Designing a minibinder against Ferrimonas phosphohistidine phosphatase

The chemical problem at this site on Ferrimonas phosphohistidine phosphatase is that greasy and polar groups sit side by side. A helix, a loop and a strand present leucine, cysteine, valine and phenylalanine among acidic side chains and exposed backbone. A binder has to cover the nonpolar surface while compensating any polar group it takes away from water.

The target sequence, which may be one domain of the protein: MRLIVLRHAKSSWNDATLADWHRPLSPRGVRTLPKITDQLTRWRVVPDRILSSDAVRTRLTTCAISDAFEDVEVSFKPSLYLASEAQILAMMARKFCAGQTQIWVGHNPGMHRVVEHLGGIELEKFTTGSMAMMKVNGDLELTSELRLWSPKGGEQRLG

The starting binder, 63 residues long: MSRRERRFERRVARLERLFRERGINDKTPVSELYELAKELLGESGSFEEWYKALKEARRRLRQ

Backbone model:
Amino acid sequence: MRLIVLRHAKSSWNDATLADWHRPLSPRGVRTLPKITDQLTRWRVVPDRILSSDAVRTRLTTCAISDAFEDVEVSFKPSLYLASEAQILAMMARKFCAGQTQIWVGHNPGMHRVVEHLGGIELEKFTTGSMAMMKVNGDLELTSELRLWSPKGGEQRLG
Amino acid sequence: MSRRERRFERRVARLERLFRERGINDKTPVSELYELAKELLGESGSFEEWYKALKEARRRLRQ
Repeated sequence: MRLIVLRHAKSSWNDATLADWHRPLSPRGVRTLPKITDQLTRWRVVPDRILSSDAVRTRLTTCAISDAFEDVEVSFKPSLYLASEAQILAMMARKFCAGQTQIWVGHNPGMHRVVEHLGGIELEKFTTGSMAMMKVNGDLELTSELRLWSPKGGEQRLG
Repeated sequence: MSRRERRFERRVARLERLFRERGINDKTPVSELYELAKELLGESGSFEEWYKALKEARRRLRQ
């Protein structure tokens, strides 16, 4: 299975009356959405599924991505909101489907730690809008190299 | 038709009416439709249910 782990685009703190769940994307976050979809195209990603947290910032990120792909199944999971590494890995194991390409859209620190766990690496950072692409088997073991990208830094070389 | 299917069809009908009133076409991005319909999205039901209804309502504008 091919996995793309995506941290939502940059969110706004401009309205202090909003609960965290309802924080929208910042103007910079909105401007990075085309960069995310462009990179998925450069990676030749054709997703079968997008599994997203149900917070406003992940909804907006996921909606923008889904517009680039006509036949993608999209799910919004409240259980991915601020989910821990262990919770995300358990869900990935249950949703594993050989031959599929899946995009998982969520939050730090869970997504950062999931990328470190699956990749067997240490990452200094996993910033908003960052993506990690890899292949895993049914035990969620890495079967390809890990590729990392961020809107500001582009694709990062590991090692 | 099941209760779930009737609820889905009602949501699609409400969104389709809104979209036609605002001159929306089948090429309008879902992110734009989300902003237009977000007051309705605060009503009962999961966002996933409304997202599916948004996509279907947009698709029906081709007809």

All structures and effects on binding here are computed rather than measured, with each outcome judged from how a modelled interface scores.

In the starting model, the binder's second helix sets Val30 against target Cys63 and Asp67, and Tyr34 against target Leu60. Its third helix gathers Phe47, Glu48 and Tyr51 around target Phe76, while binder Arg58 forms a salt bridge with target Asp67. Each variant is made from the baseline, meaning the best design so far.

1. Predicted affinity after mutating valine 30 to threonine turns out higher. In the binder's second helix, Val30 rests against target Cys63 and Asp67 and hydrogen bonds to Asp67 through its backbone. Threonine keeps the Cys63 contact and the backbone bond, and trades the packing on Asp67 for a side-chain hydrogen bond. The two residues have nearly the same shape, so the likely explanation is that a hydroxyl suits a neighbouring carboxylate better than a methyl does. Thr30 is carried forward.

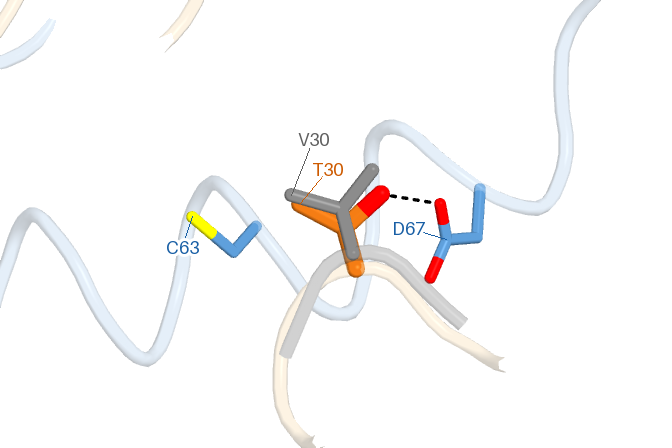
Valine 30 to threonine beside target Cys63 and Asp67, with the old side chain in gray, the new one in orange and target residues in blue. Throughout, dashed lines are the polar contacts of just the one model drawn; only those that persist from model to model count as bonds in the text.

2. Next is tyrosine 51 to leucine, and the predicted verdict is a loss. From the third helix, Tyr51 lies across target Cys63, Val74 and Phe76 and hydrogen bonds to target Ser66. Leucine retains only Phe76, presumably because it is shorter and has no polar tip. Binder Phe47 picks up target Cys63, and binder Lys55 reaches the backbone of target Ser66, but these apparently do not compensate. The baseline keeps Tyr51.

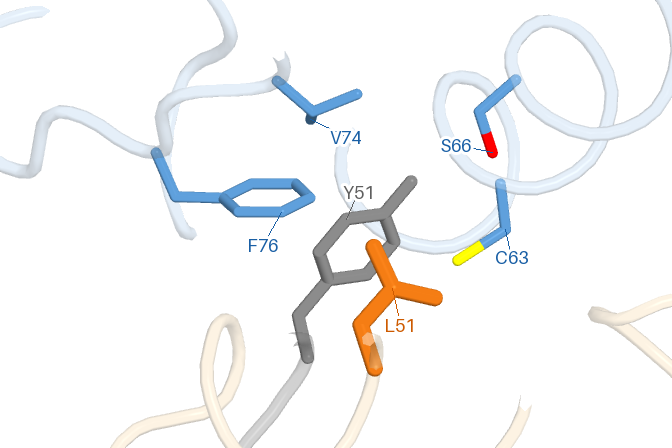
Tyrosine 51 to leucine, with target Cys63, Ser66, Val74 and Phe76.

3. Predicted affinity for the arginine 59 to lysine variant stays about the same. This position on the binder's third helix makes no lasting contact with the target with either side chain. A swap that preserves the positive charge and alters no contact has little obvious way to matter, and the baseline is unchanged.

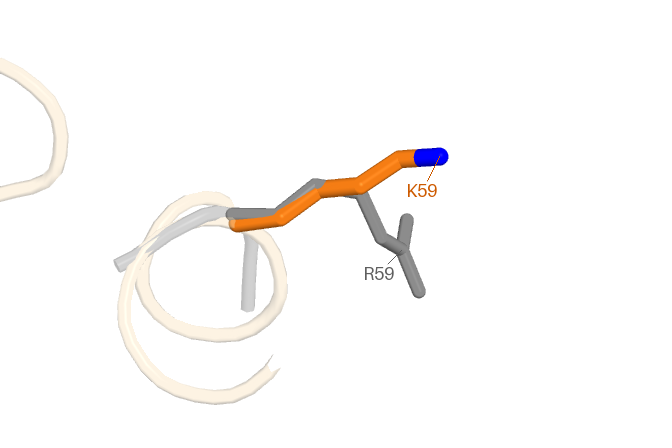
Arginine 59 to lysine on the binder, with no target residue near enough to draw.

4. A variant combining threonine 30 to valine, serine 31 to glutamate and leucine 41 to alanine is predicted to be a far weaker binder. All three lie in the second helix. In the baseline, Thr30 bonds to target Asp67, Ser31 grazes target Cys63 and Asp67, and Leu41 stays off the target. The variant cannot be placed reliably, so it has no new contacts to read. Valine already supports a modelled complex in the starting design, so the reversion is unlikely to be the whole story. Glu31 may repel target Asp67, and Ala41 may weaken the binder's own packing, but neither is isolated. None is kept.

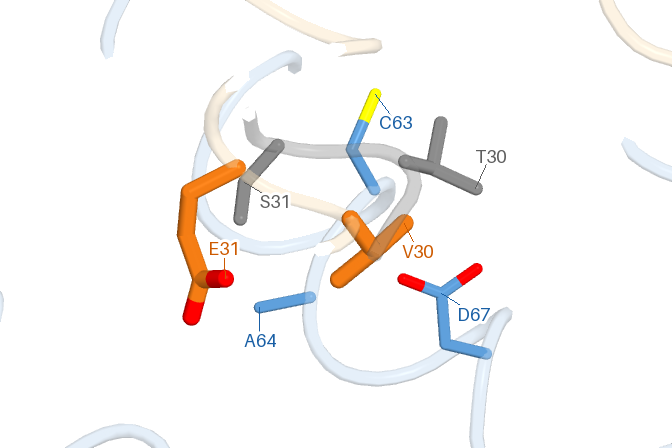
Threonine 30 to valine and serine 31 to glutamate, overlaid on the baseline pose near target Cys63, Ala64 and Asp67.

5. Grafting phenylalanine 47 to isoleucine onto the baseline greatly loosens its predicted grip. Phe47, in the third helix, sits against target Arg59 and Phe76, whereas the isoleucine variant finds no convincing binding position. A flat ring can lie along both an arginine and another aromatic ring. A branched aliphatic side chain probably cannot fill that space, however hydrophobic it is. Phe47 stays.

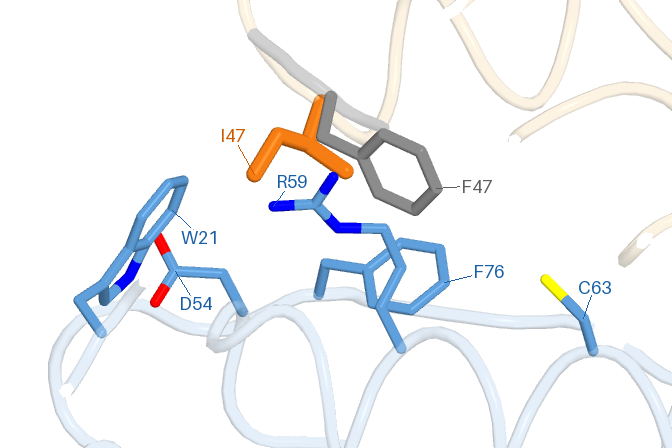
Phenylalanine 47 to isoleucine among target Trp21, Asp54, Arg59, Cys63 and Phe76.

6. Computed affinity following glutamate 35 to tyrosine turns out essentially unchanged. Glu35, on the second helix, only brushes target Leu60, and tyrosine settles against it. A ring is a reasonable partner for leucine, so the contacts do not explain the lack of benefit. An added contact need not be an improvement, and the mutation is not carried forward.

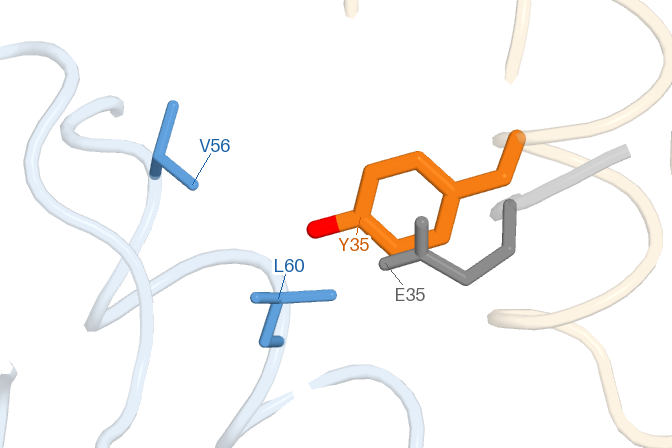
Glutamate 35 to tyrosine, with target Val56 and Leu60.

7. Threonine 30 to alanine, glutamate 39 to valine and tyrosine 51 to phenylalanine are scored together, and the computed verdict is a loss. Ala30 touches target Asp67 but gives up the hydrogen bonding and the contact with target Cys63. Phe51 keeps the ring's packing on target Cys63, Val74 and Phe76 but cannot bond to Ser66. Position 39, in the second helix, stays clear of the target either way. The binder also shifts, and its Lys55 bonds to the backbone of target Ser66 and Phe69. The missing hydroxyls are a plausible cause, though the blame cannot be apportioned. The baseline stands.

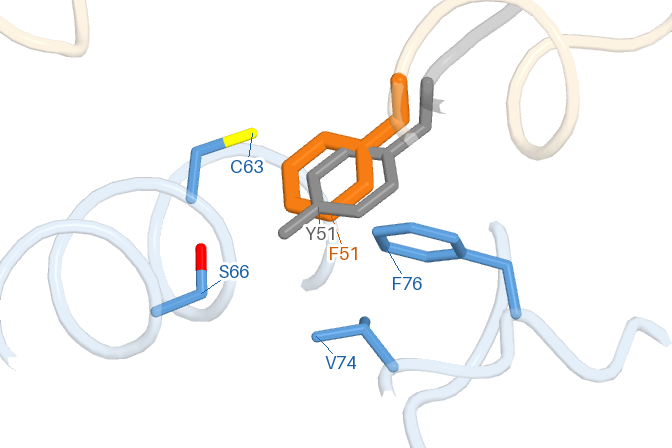
Tyrosine 51 to phenylalanine, with target Cys63, Ser66, Val74 and Phe76.

8. Predicted affinity for the phenylalanine 47 to tyrosine variant goes down sharply. The ring that meets target Arg59 and Phe76 is still there, yet the model no longer settles on a complex. Only a hydroxyl has been added, which suggests that the ring's tip has no spare room, or that a polar group would be buried there without a suitable partner. Phenylalanine is retained.

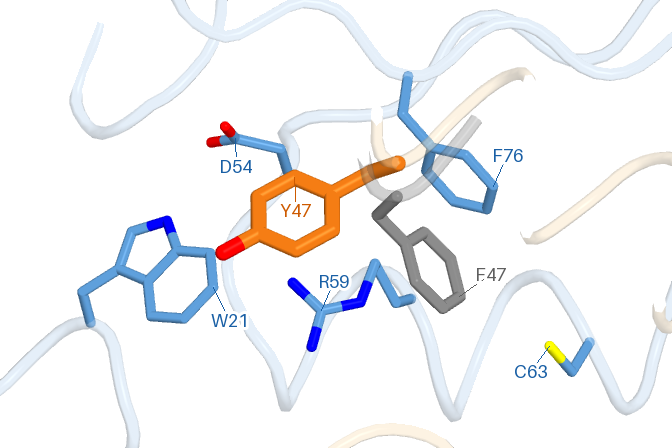
Phenylalanine 47 to tyrosine among target Trp21, Asp54, Arg59, Cys63 and Phe76.

9. With proline 29 to tyrosine, phenylalanine 47 to arginine and glutamate 48 to lysine, the variant is expected to bind far more weakly. In the baseline, loop residue Pro29 skims target Asp67, Phe47 meets target Arg59 and Phe76, and Glu48 lies along target Ser75 and Phe76. No dependable arrangement emerges for the variant. Arg47 would put a positive charge beside target Arg59, Lys48 reverses a charge, and losing proline may relax the loop. Any of these could contribute, and all are dropped.

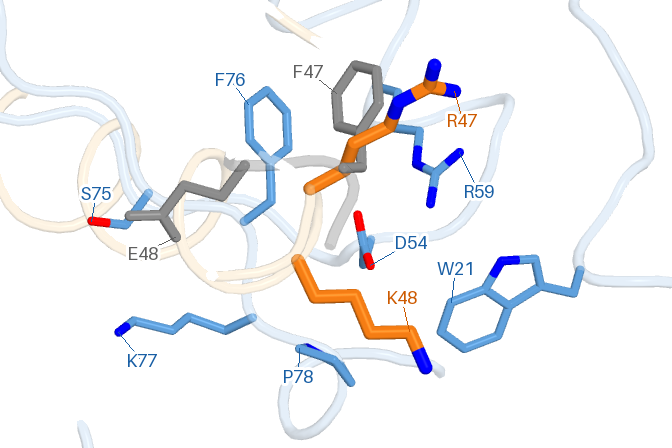
Phenylalanine 47 to arginine and glutamate 48 to lysine, overlaid on the baseline pose near target residues including Asp54, Arg59, Ser75 and Phe76.

10. Putting glutamate 48 to leucine into the baseline greatly loosens its modelled hold. Besides resting against target Ser75 and Phe76, this third-helix glutamate hydrogen bonds to the backbone of Phe76. With leucine, the binder's placement becomes uncertain. Leucine offers bulk but cannot accept a hydrogen bond, so the carboxylate probably serves to fix the helix against the target strand. Glu48 remains.

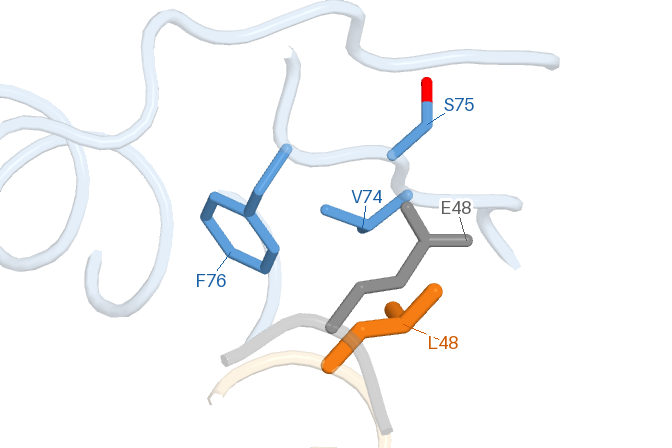
Glutamate 48 to leucine beside target Val74, Ser75 and Phe76.

11. Predicted affinity following threonine 30 to histidine turns out far lower. Thr30 fits against target Cys63 while bonding to target Asp67 through both backbone and side chain, and the histidine variant has no trustworthy bound model. Histidine can also donate a hydrogen bond, but its ring is likely too large where the binder's backbone comes so close to the target. That would also explain why compact valine is tolerated. Thr30 stays.

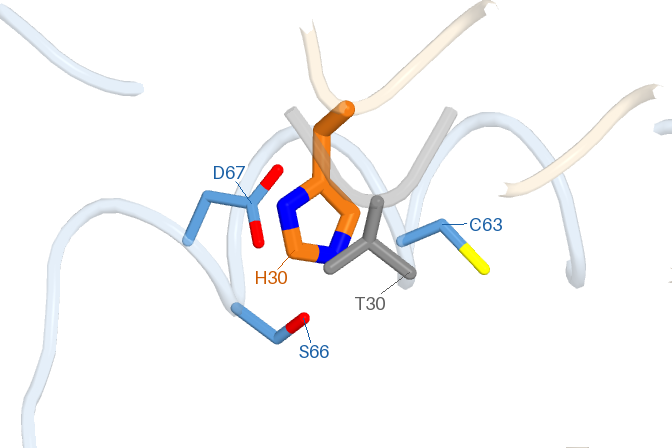
Threonine 30 to histidine, overlaid on the baseline pose with target Cys63, Ser66 and Asp67.

12. As a variant of the baseline, lysine 55 to arginine is scored as a large predicted gain. Lys55, on the third helix, has no persistent target contact in the baseline. Arginine lies against target Ser66, hydrogen bonds to its side chain and to the backbone of Ser66 and Phe69, and forms a salt bridge with target Asp67. Elsewhere, binder Arg62 pairs with target Glu70, and binder Tyr34 leaves target Leu60. Since the charge is unchanged, the benefit probably comes from the flat guanidinium group, which reaches farther and can bridge neighbouring acceptors. Arg55 joins the baseline.

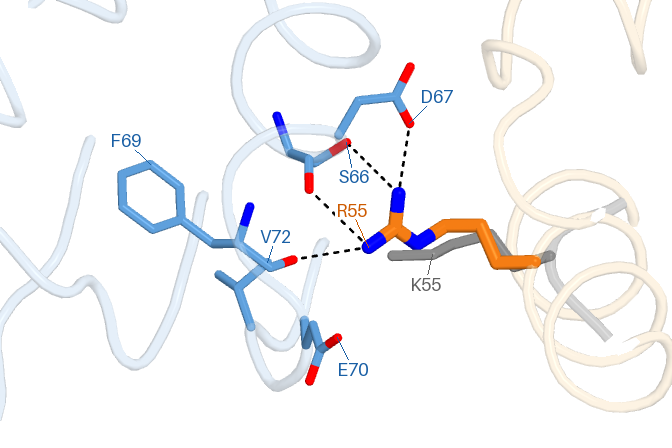
Lysine 55 to arginine, with target Ser66, Asp67, Phe69, Glu70 and Val72.

13. Predicted affinity for the variant with proline 29 to leucine, arginine 55 to glutamine and arginine 62 to valine falls steeply. Pro29 has only a glancing contact with target Asp67, but Arg55 and Arg62 tie the third helix to target Ser66, Asp67, Phe69 and Glu70. The variant has no well-defined position on the target. Removing both positive charges opposite an acidic stretch is a plausible cause, although the loop mutation may share responsibility. The baseline is kept.

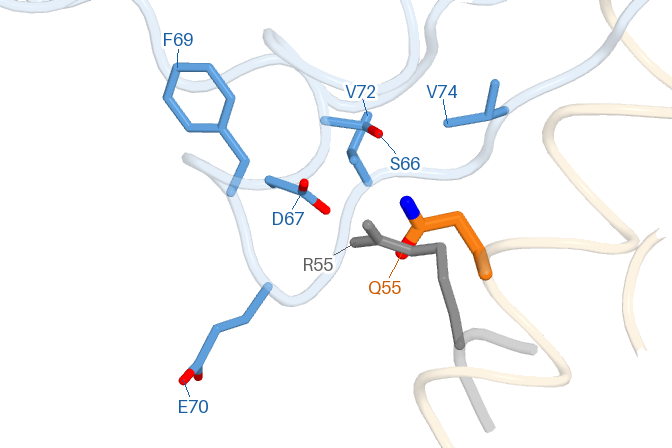
Arginine 55 to glutamine, overlaid on the baseline pose near target residues including Ser66, Asp67, Phe69 and Glu70.

14. A variant combining asparagine 25 to serine, serine 31 to isoleucine and tyrosine 51 to histidine is predicted to be a stronger binder. Loop position 25 stays off the target. Ile31 packs against target Leu60, which serine hardly reaches. His51 loses target Cys63 but keeps the contacts with Val74 and Phe76 and the hydrogen bond to Ser66. Binder Arg55 also rearranges, giving up target Ser66 and Asp67 and now bonding to the backbone of Glu70 and Val72 as well as Phe69. Better cover for the leucine, or a smaller polar ring that lets Arg55 move, could explain the gain, but no mutation is isolated. All three are carried forward.

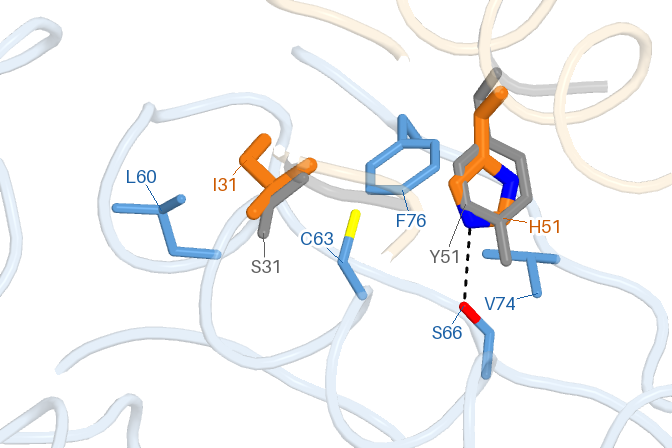
Tyrosine 51 to histidine and serine 31 to isoleucine, with target Leu60, Cys63, Ser66, Val74 and Phe76.

15. Grafting threonine 30 to leucine, phenylalanine 47 to tyrosine and histidine 51 to arginine onto the baseline greatly loosens its predicted grip. The replaced residues bond to target Asp67, cover target Arg59, Cys63 and Phe76, and bond to target Ser66, respectively. The variant yields no reliable complex. Tyr47 alone is very damaging on an earlier baseline and may be enough here, so this says little about Leu30 or Arg51 individually. None is adopted.

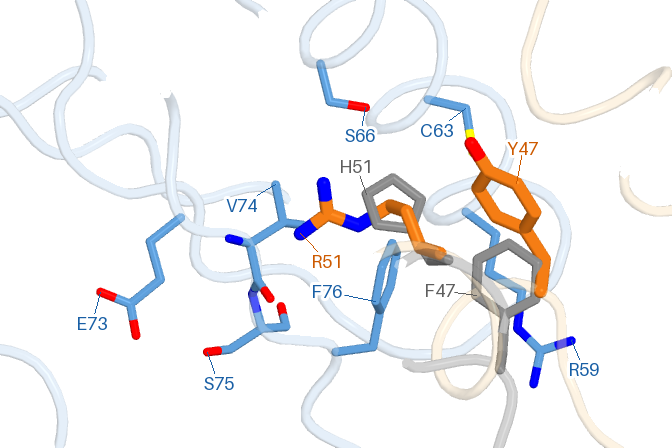
Phenylalanine 47 to tyrosine and histidine 51 to arginine, overlaid on the baseline pose near target residues including Arg59, Cys63, Ser66 and Phe76.

16. Computed affinity following phenylalanine 47 to leucine, arginine 55 to methionine and arginine 59 to lysine turns out far lower. The model cannot place this variant with any assurance. Leucine removes the ring that meets target Arg59, Cys63 and Phe76, and methionine cannot donate Arg55's hydrogen bonds to the target loop. The swap at binder position 59 is about neutral by itself in variant 3, so suspicion falls on the other two. The baseline does not change.

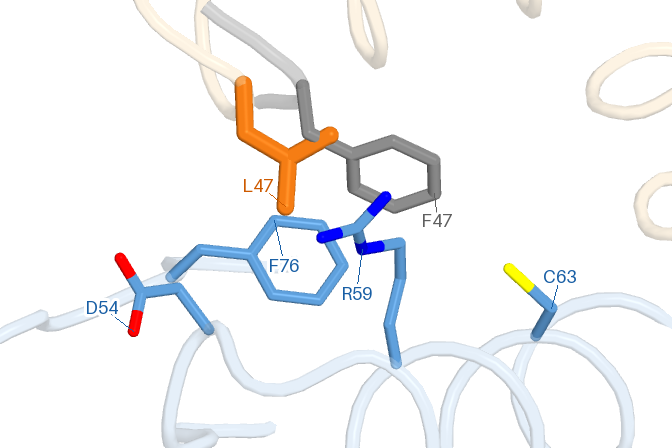
Phenylalanine 47 to leucine, with target Asp54, Arg59, Cys63 and Phe76.

The best design overall is variant 14, which differs from the start by Ser25, Thr30, Ile31, His51 and Arg55. Its interface is modelled with confidence, and it is predicted to bind far better than the starting design.

Its sequence: MSRRERRFERRVARLERLFRERGISDKTPTIELYELAKELLGESGSFEEWHKALREARRRLRQ

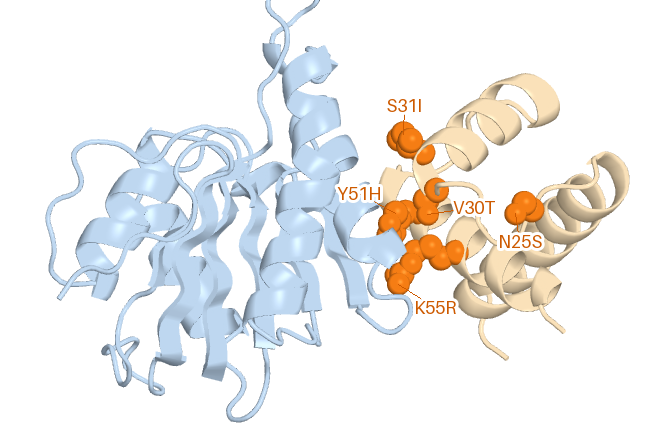
The whole final complex, with the target in pale blue, the binder in pale orange and side chains that differ from the start as orange spheres.

So what does this target want from a binder? The predictions favor phenylalanine at binder position 47, against target Arg59, Cys63 and Phe76, with glutamate at 48 bonding to the target strand's backbone. At 30 they favor a compact hydrogen-bond donor, threonine, facing target Asp67. At 51 they favor a ring that can also bond to target Ser66, either tyrosine or histidine. At 55 they strongly prefer arginine to lysine, probably for its reach to the target loop's backbone. Binder Arg58 and Arg62 pair with target Asp67 and Glu70, and binder Ile31 covers target Leu60, though none of these is tested alone.

The predictions argue against isoleucine or tyrosine at 47, a bulky ring at 30, and leucine in place of the hydrogen-bonding side chains at 48 and 51. Less directly, they also argue against stripping the arginines that face the target's acidic residues. The substitutions tried at binder positions 35 and 59 make little difference.